The surface that the binder covers on the target, an Hpt domain-containing protein from Chitinibacteraceae, is mostly helical and mixes hydrophobic side chains with polar and charged ones. The binder is a nanobody, and each chain is numbered sequentially rather than by an antibody convention. All structures and effects on binding described here are computed, not measured.

Target sequence: MGVEQDALRPALLDAELASVERALTEVRMQIGMDLRAELLGAFLPLLQETMQRLPVALAAGEAEQAVRYAHKLKGAALQLGAGQLADGCRQIEAAARGGLLDTAAAALPRVLQLGHGLLSRLKSQ

Starting nanobody sequence: QVQLVETGGGLVQPGGSLRLSCTASGFTSGILYMTWYRQAPGKQRELVAVITNDGSKSNYTDSVRGRFTISRDNTKNMVYLQMNSLKPEDTAVYYCNVAGNGSWGQGTQVTVSS

Folding the sequences together gives this model.
Amino acid sequence: MGVEQDALRPALLDAELASVERALTEVRMQIGMDLRAELLGAFLPLLQETMQRLPVALAAGEAEQAVRYAHKLKGAALQLGAGQLADGCRQIEAAARGGLLDTAAAALPRVLQLGHGLLSRLKSQ
Amino acid sequence: QVQLVETGGGLVQPGGSLRLSCTASGFTSGILYMTWYRQAPGKQRELVAVITNDGSKSNYTDSVRGRFTISRDNTKNMVYLQMNSLKPEDTAVYYCNVAGNGSWGQGTQVTVSS
Repeated sequence: MGVEQDALRPALLDAELASVERALTEVRMQIGMDLRAELLGAFLPLLQETMQRLPVALAAGEAEQAVRYAHKLKGAALQLGAGQLADGCRQIEAAARGGLLDTAAAALPRVLQLGHGLLSRLKSQ
Repeated sequence: QVQLVETGGGLVQPGGSLRLSCTASGFTSGILYMTWYRQAPGKQRELVAVITNDGSKSNYTDSVRGRFTISRDNTKNMVYLQMNSLKPEDTAVYYCNVAGNGSWGQGTQVTVSS
């Protein structure tokens, strides 16, 4: 599964990154101030913490904690135009609220792939 | 989506003050920054002020700089706009919002008139 999807992941990640960069540009244009460092400085630690702790919460059956992590990252991702990441978080959040932890865990690999890719690409800039 | 409720507007004389409040609900714990906009009759909505989530950076449109102060209380998911030295040109409906949110609240009317 992961190996067969590697060829699609660079294109998905590139599109997600482009959307984030467009959102950062729109903020700069609308506000008249470059907030890139401030916004990424808040987003990247949240993303890293969520990728470390959300899998643990799901594996431990901690549905309420999984909801809190997924909800928080979803909100931040939407603000930065990371729509695919936000959609993955929405799926995890909804499934965990319903007690469907296996369904939530099934959505996790995409969130982790997008999240790690965004971390790598946005830190190097 | 974030649901937004603006309060605190009213009628004041030139030189007066008002404090607007914005309460955000829904998926609020991931908000990175919030903004105040205003819309005067017959005009497009324009930026007034912005604040980052941790409050470390804020900015204002030139026409309000030095008169308005944006602040944030993250413990209550609240953002404030303190408006001092109000002028008739500040008359507008004021809205708060976050980037990427697809809907606006009803806003709060500020009217500055002698």

In the starting complex, CDR1 lies against target H71, K72, A76 and Q79, with binder L32 and Y33 between them also reaching target L39, A42, F43 and L80. CDR2 covers target I31, M33, L35 and E38, and binder framework residue L47 also meets I31. This design is the initial reference. Each variant is made from the current reference and supersedes it only if predicted to bind better.

The variant G30Y/Y33W/T52I/K57N is expected to be a stronger binder and becomes the reference. The pose shifts, and binder Y30 rests on target K72, whereas glycine made a backbone hydrogen bond with target A76. Binder W33 keeps the contact with target L39 and the backbone hydrogen bond to Q79, while spreading over V27, Q79 and L80. Binder I52 stays on target E38 but exchanges L35 for L39, and N57 touches E38 without the lysine's salt bridge. Added nonpolar contact may outweigh the lost charge pair, although no single replacement can be credited.

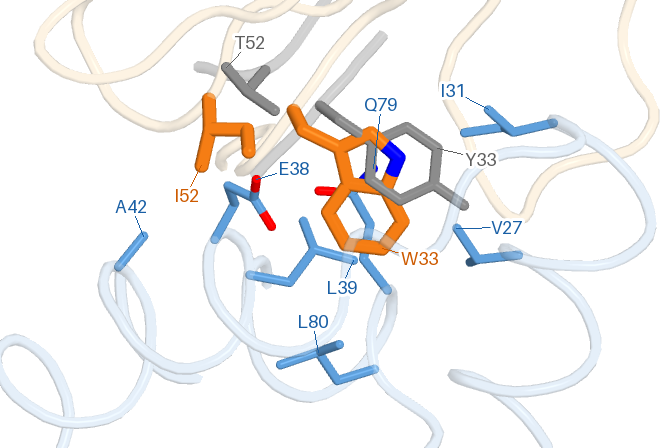
Y33W/T52I, with old side chains in gray, new ones in orange, and target V27, I31, E38, L39, A42, Q79 and L80 in blue. Dashes in these pictures mark polar contacts in a single prediction; the text counts only contacts that most of the models share.

With T35V, predicted affinity is essentially unchanged, and the reference keeps T35. Threonine and valine are similar in size, and both only graze target I31, so exchanging a hydroxyl for a methyl group probably buries little additional surface.

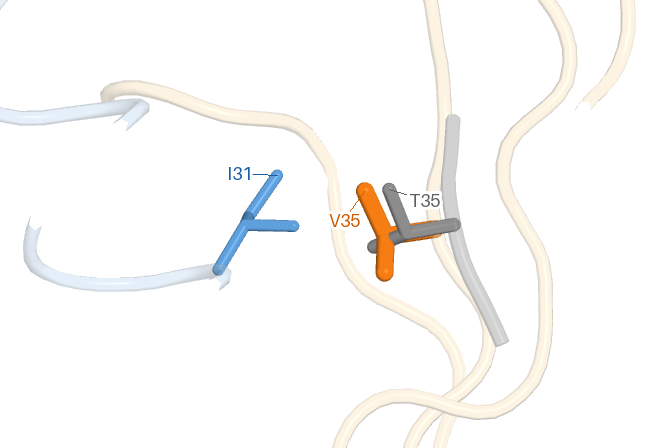
T35V beside target I31.

Predicted binding is much weaker for S29N/L32W/I52F/V98T, which is discarded. Binder N29 and T98 form hydrogen bonds to target K74 and Q79, respectively, and the aromatic rings at 32 and 52 broaden their contacts. Against this, binder T28 loses its backbone hydrogen bond to target H71, W33 leaves target L80, and N59 leaves target M33. Crowding is possible, since both new rings meet target L39 and A42, but the contacts do not clearly explain so large a decline.

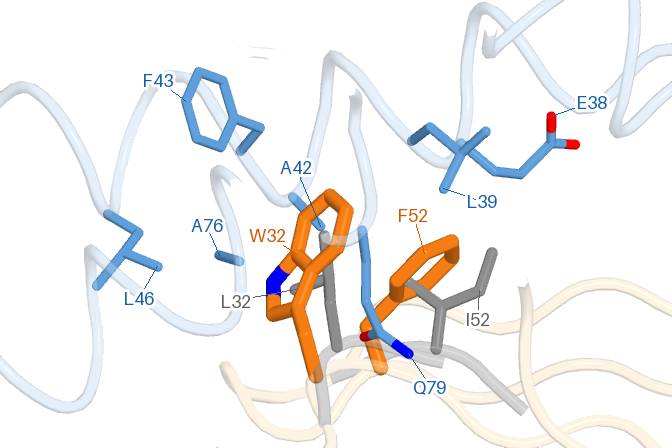
L32W/I52F among target E38, L39, A42, F43 and Q79.

S29G/I52L/N57M/N59D also has far lower predicted affinity than the reference. Binder L52 keeps target E38 but loses L39, while M57 adds target L35. Binder D59 still rests on target M33, but brings a negative charge into a loop that faces target E38. Poorer shape matching or charge repulsion could contribute, though their effects cannot be separated here.

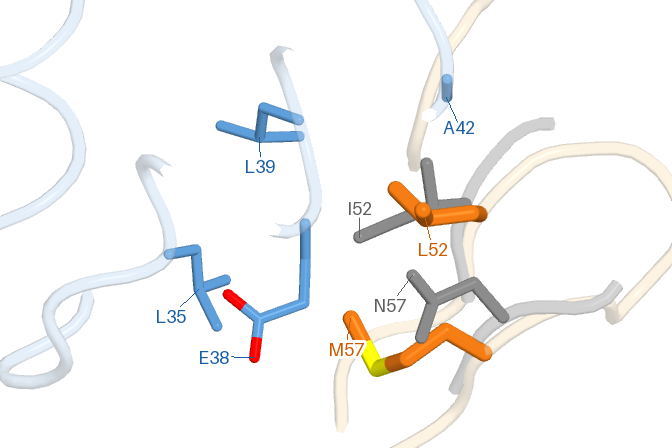
I52L/N57M near target L35, E38, L39 and A42.

The single replacement W33L weakens predicted binding and is not retained. Leucine preserves the backbone hydrogen bond to target Q79, but its side chain settles against target L35 instead of spanning V27, L39, Q79 and L80. Hydrophobicity alone appears insufficient, as the broad indole covers a patch that the smaller aliphatic group cannot.

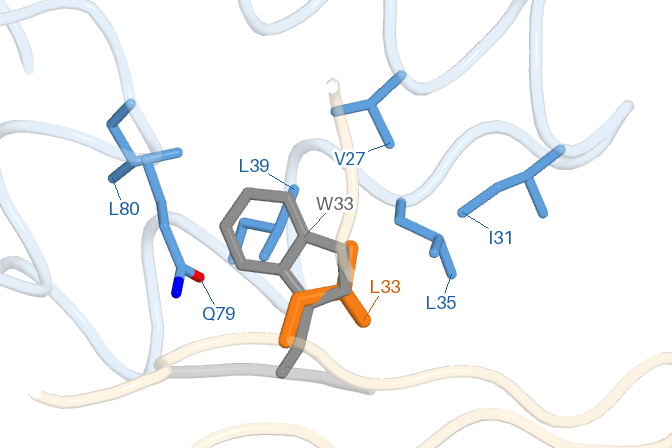
W33L with target V27, I31, L35, L39, Q79 and L80.

Y30L is expected to be a weaker binder as well. Leucine still contacts target K72, and its backbone gains a hydrogen bond to target Q79. However, binder W33 loses its own bond to Q79 and its contact with target L80. A flat ring may suit the methylene chain of K72 better than a branched side chain does.

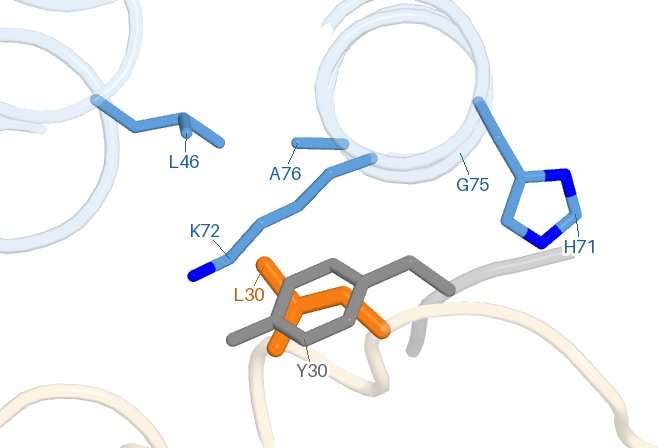
Y30L with target L46, H71, K72, G75 and A76.

For Y30K, predicted affinity is much lower. The new lysine only skims target K72, G75, A76 and Q79, where tyrosine lay firmly against K72. Placing a flexible, positively charged side chain beside another lysine plausibly adds repulsion to the loss of packing.

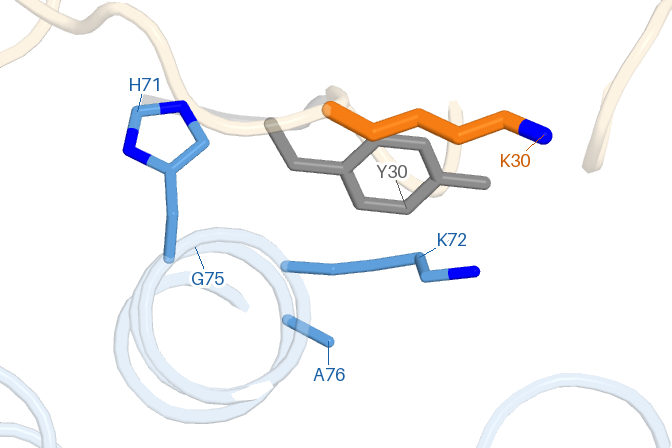
Y30K beside target H71, K72, G75 and A76.

The combination Y30G/W33F/I52T/N57S gives far weaker predicted binding, leaving the reference in place. Binder G30 forms a backbone hydrogen bond to target Q79 but has no side chain to offer K72. Of the target residues held by their predecessors, F33 retains only L39 and T52 only E38, while S57 remains on E38. The decline is consistent with smaller side chains thinning the interface in both loops.

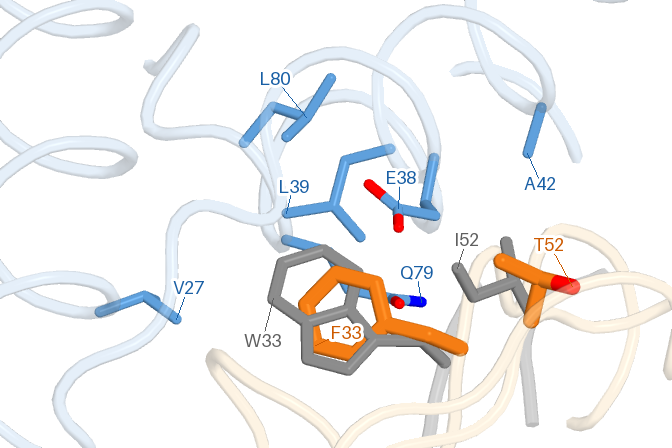
W33F/I52T with target V27, E38, L39, A42, Q79 and L80.

Y30S alone sharply lowers predicted affinity, so tyrosine stays. Serine touches both target K72 and G75, and binder T28 gains contact with target H71, so the contacts themselves do not account for the result. A small side chain may reach the same neighbours while burying much less of their surface.

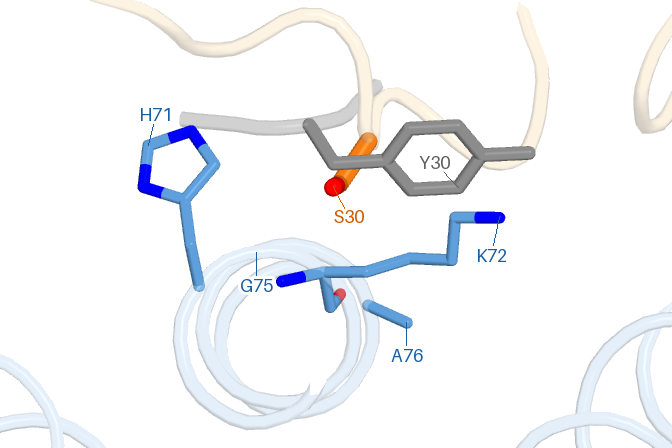
Y30S near target H71, K72, G75 and A76.

With L32F, predicted binding is stronger, and this variant becomes the reference. Phenylalanine keeps leucine's contacts with target A76 and L80 and the backbone hydrogen bond to Q79, and extends to A42, F43 and L46. The ring appears to fill this hydrophobic space between helices more completely. Nearby, binder Y30 gains contact with target H71 as binder T28 loses its hydrogen bond to that residue.

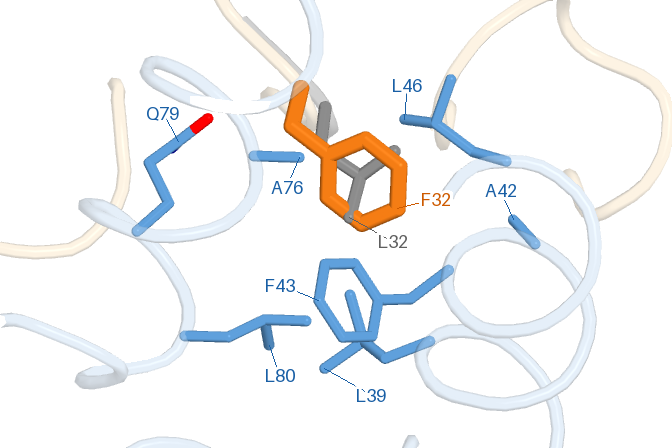
L32F among target L39, A42, F43, L46, A76, Q79 and L80.

Y30S/F32V/W33Y/I52T is expected to be a much weaker binder than the new reference. The nanobody shifts on the target, and V32 lies against target E38 and L39, away from the pocket that phenylalanine occupied. Binder Y33 keeps only target V27 and L35, T52 keeps only E38, and S30 trades target H71 and K72 for a backbone hydrogen bond to Q79. Shrinking these side chains together probably removes the anchors of the earlier pose.

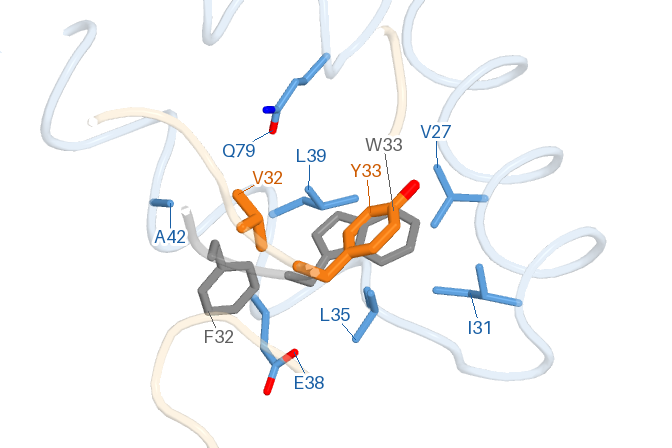
F32V/W33Y, with the old binder laid onto the new pose, near target V27, L35, E38, L39 and Q79.

Predicted affinity falls steeply for S29P/Y30A/I52G/N57R. No reliable binding arrangement emerges, so new contacts cannot be assigned. The replacements remove the tyrosine that met target H71 and K72 and the isoleucine that met E38, L39 and A42. Either loss could matter, as could the backbone restriction of proline or the bulk of arginine.

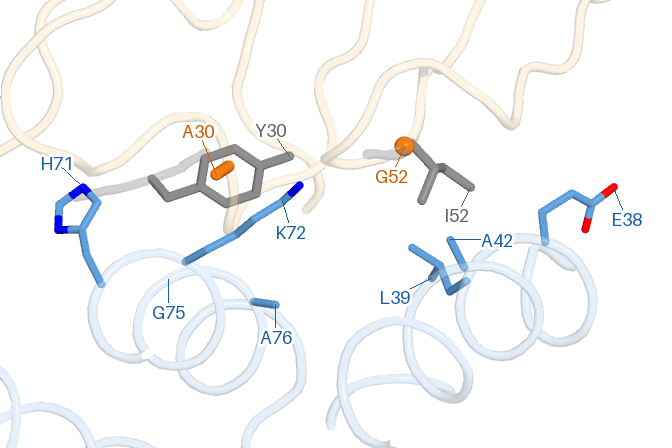
Y30A/I52G, laid onto the earlier design's pose, with target E38, L39, A42, H71 and K72.

F32Y leaves predicted binding about the same, and F32 is kept. Tyrosine occupies the same pocket, adds contact with target L39 and Q79, and forms hydrogen bonds to the backbone of target L39 and F43. These bonds may merely repay the cost of removing its hydroxyl from water.

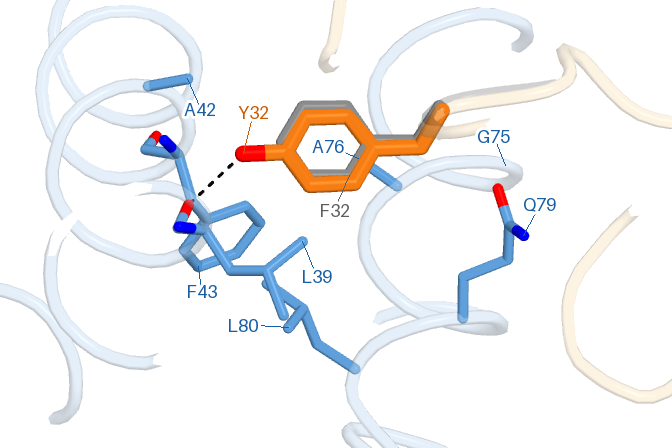
F32Y among target L39, A42, F43, A76, Q79 and L80.

The I52N variant is expected to bind far more weakly and is set aside. Its position on the target cannot be modelled with confidence. Asparagine is close to isoleucine in size but polar, which suggests that nonpolar contact with target L39, A42 and the carbon chain of E38 helps to seat CDR2.

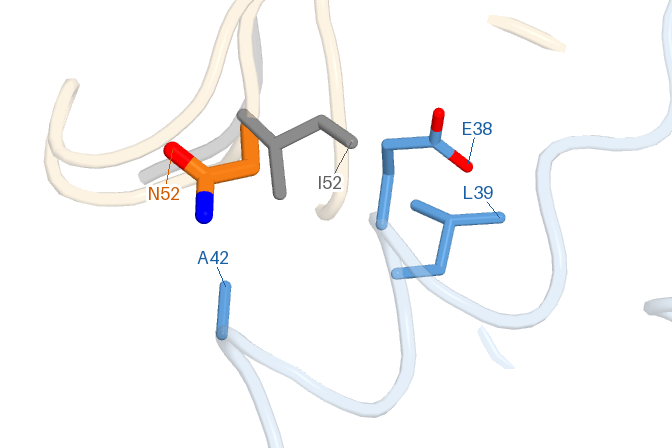
I52N, laid onto the earlier design's pose, beside target E38, L39 and A42.

N59V raises predicted affinity and is carried into the reference. Before the replacement, binder N59 touches target M33 and forms a hydrogen bond to E38, whereas valine lies against target L35 and E38. A compact hydrophobic group beside L35 may be worth more than a polar bond for which water can compete.

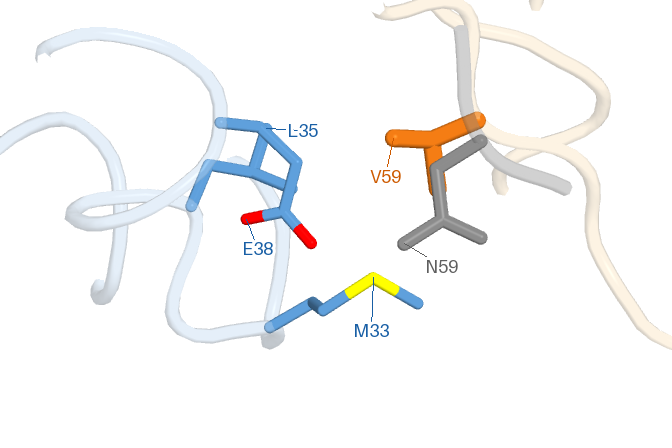
N59V with target M33, L35 and E38.

Predicted binding is weaker with Y30D, and the reference stands. Aspartate keeps the packing and backbone hydrogen bond with target H71 and adds a side-chain hydrogen bond to it, but loses target K72 despite their opposite charges. The new bond may soften the loss of the ring without making up for it.

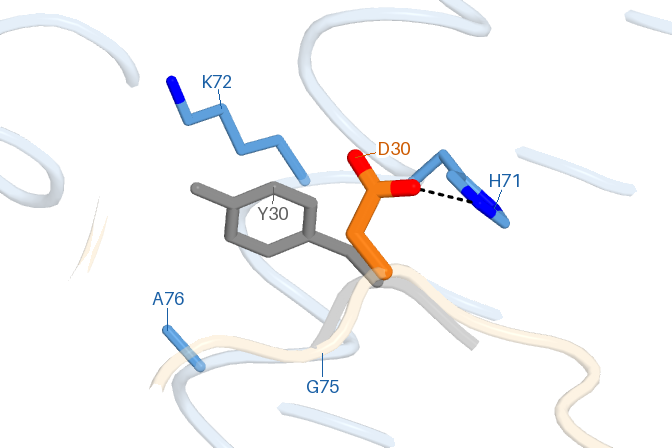
Y30D beside target H71, K72, G75 and A76.

T28D/S56T/G100A/G102P is expected to be a stronger binder and becomes the reference. As before, binder positions 28 and 100 only brush target H71 and Q30, respectively, and 56 and 102 make no persistent contact. Elsewhere, a backbone hydrogen bond to target Q79 passes from binder W33 to Y30, F32 gains target L39, and A99 gains target Q79. Replacing glycines may stiffen CDR3, but the direct contacts do not explain the gain, and no replacement is tested alone.

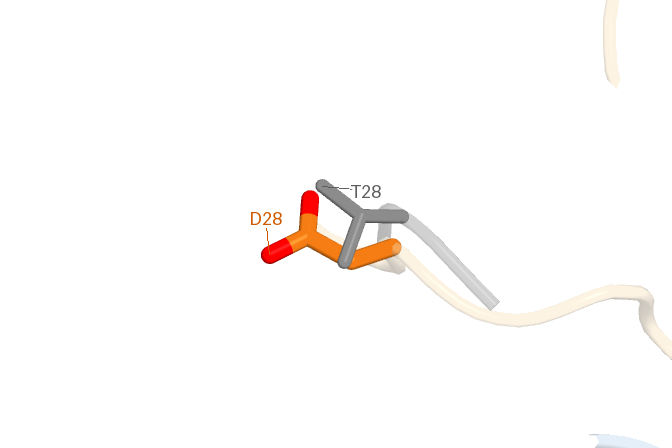
T28D, with no target residue close enough to be drawn.

This reference is the best design overall, with a confidently modelled interface and much higher predicted affinity than the start. It carries T28D/G30Y/L32F/Y33W/T52I/S56T/K57N/N59V/G100A/G102P.

Final nanobody sequence: QVQLVETGGGLVQPGGSLRLSCTASGFDSYIFWMTWYRQAPGKQRELVAVIINDGTNSVYTDSVRGRFTISRDNTKNMVYLQMNSLKPEDTAVYYCNVAANPSWGQGTQVTVSS

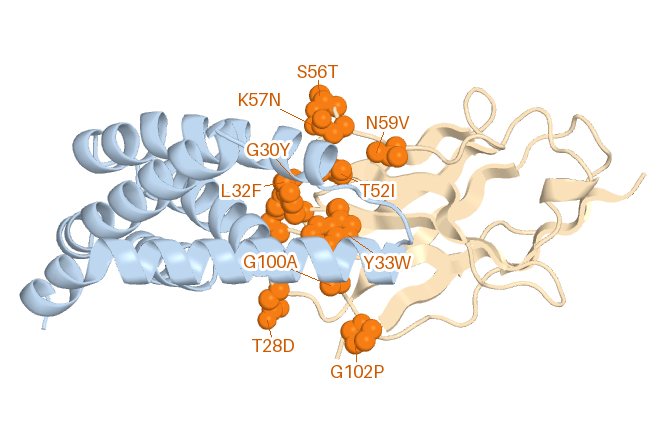
The final complex, with the target in pale blue, the binder in pale orange, and side chains that differ from the start as orange spheres.

Against this target, the predictions favor an aromatic CDR1 supported by a compact, hydrophobic CDR2. Binder position 30 does best with tyrosine against target K72. Position 32 suits phenylalanine or, about equally, tyrosine in the pocket formed by target L39, A42, F43, L46, A76 and L80. Position 33 favors tryptophan across target V27, L39, Q79 and L80, while the CDR1 backbone forms hydrogen bonds to Q79. In CDR2, the preferred residues are isoleucine at 52, against target E38, L39 and A42, and valine at 59, against target L35 and E38. A CDR3 with fewer glycines may also help, though that evidence comes only from combined replacements.

The predictions disfavor small, aliphatic or charged residues at binder position 30, especially serine and lysine, as well as leucine at 33, asparagine at 52, and shrinking several of these anchors at once. Extra bulk is no guarantee, since the variant containing both W32 and F52 fares poorly, and neither are extra hydrogen bonds. Predicted affinity appears to depend chiefly on how closely each side chain fits the nonpolar surface beneath it.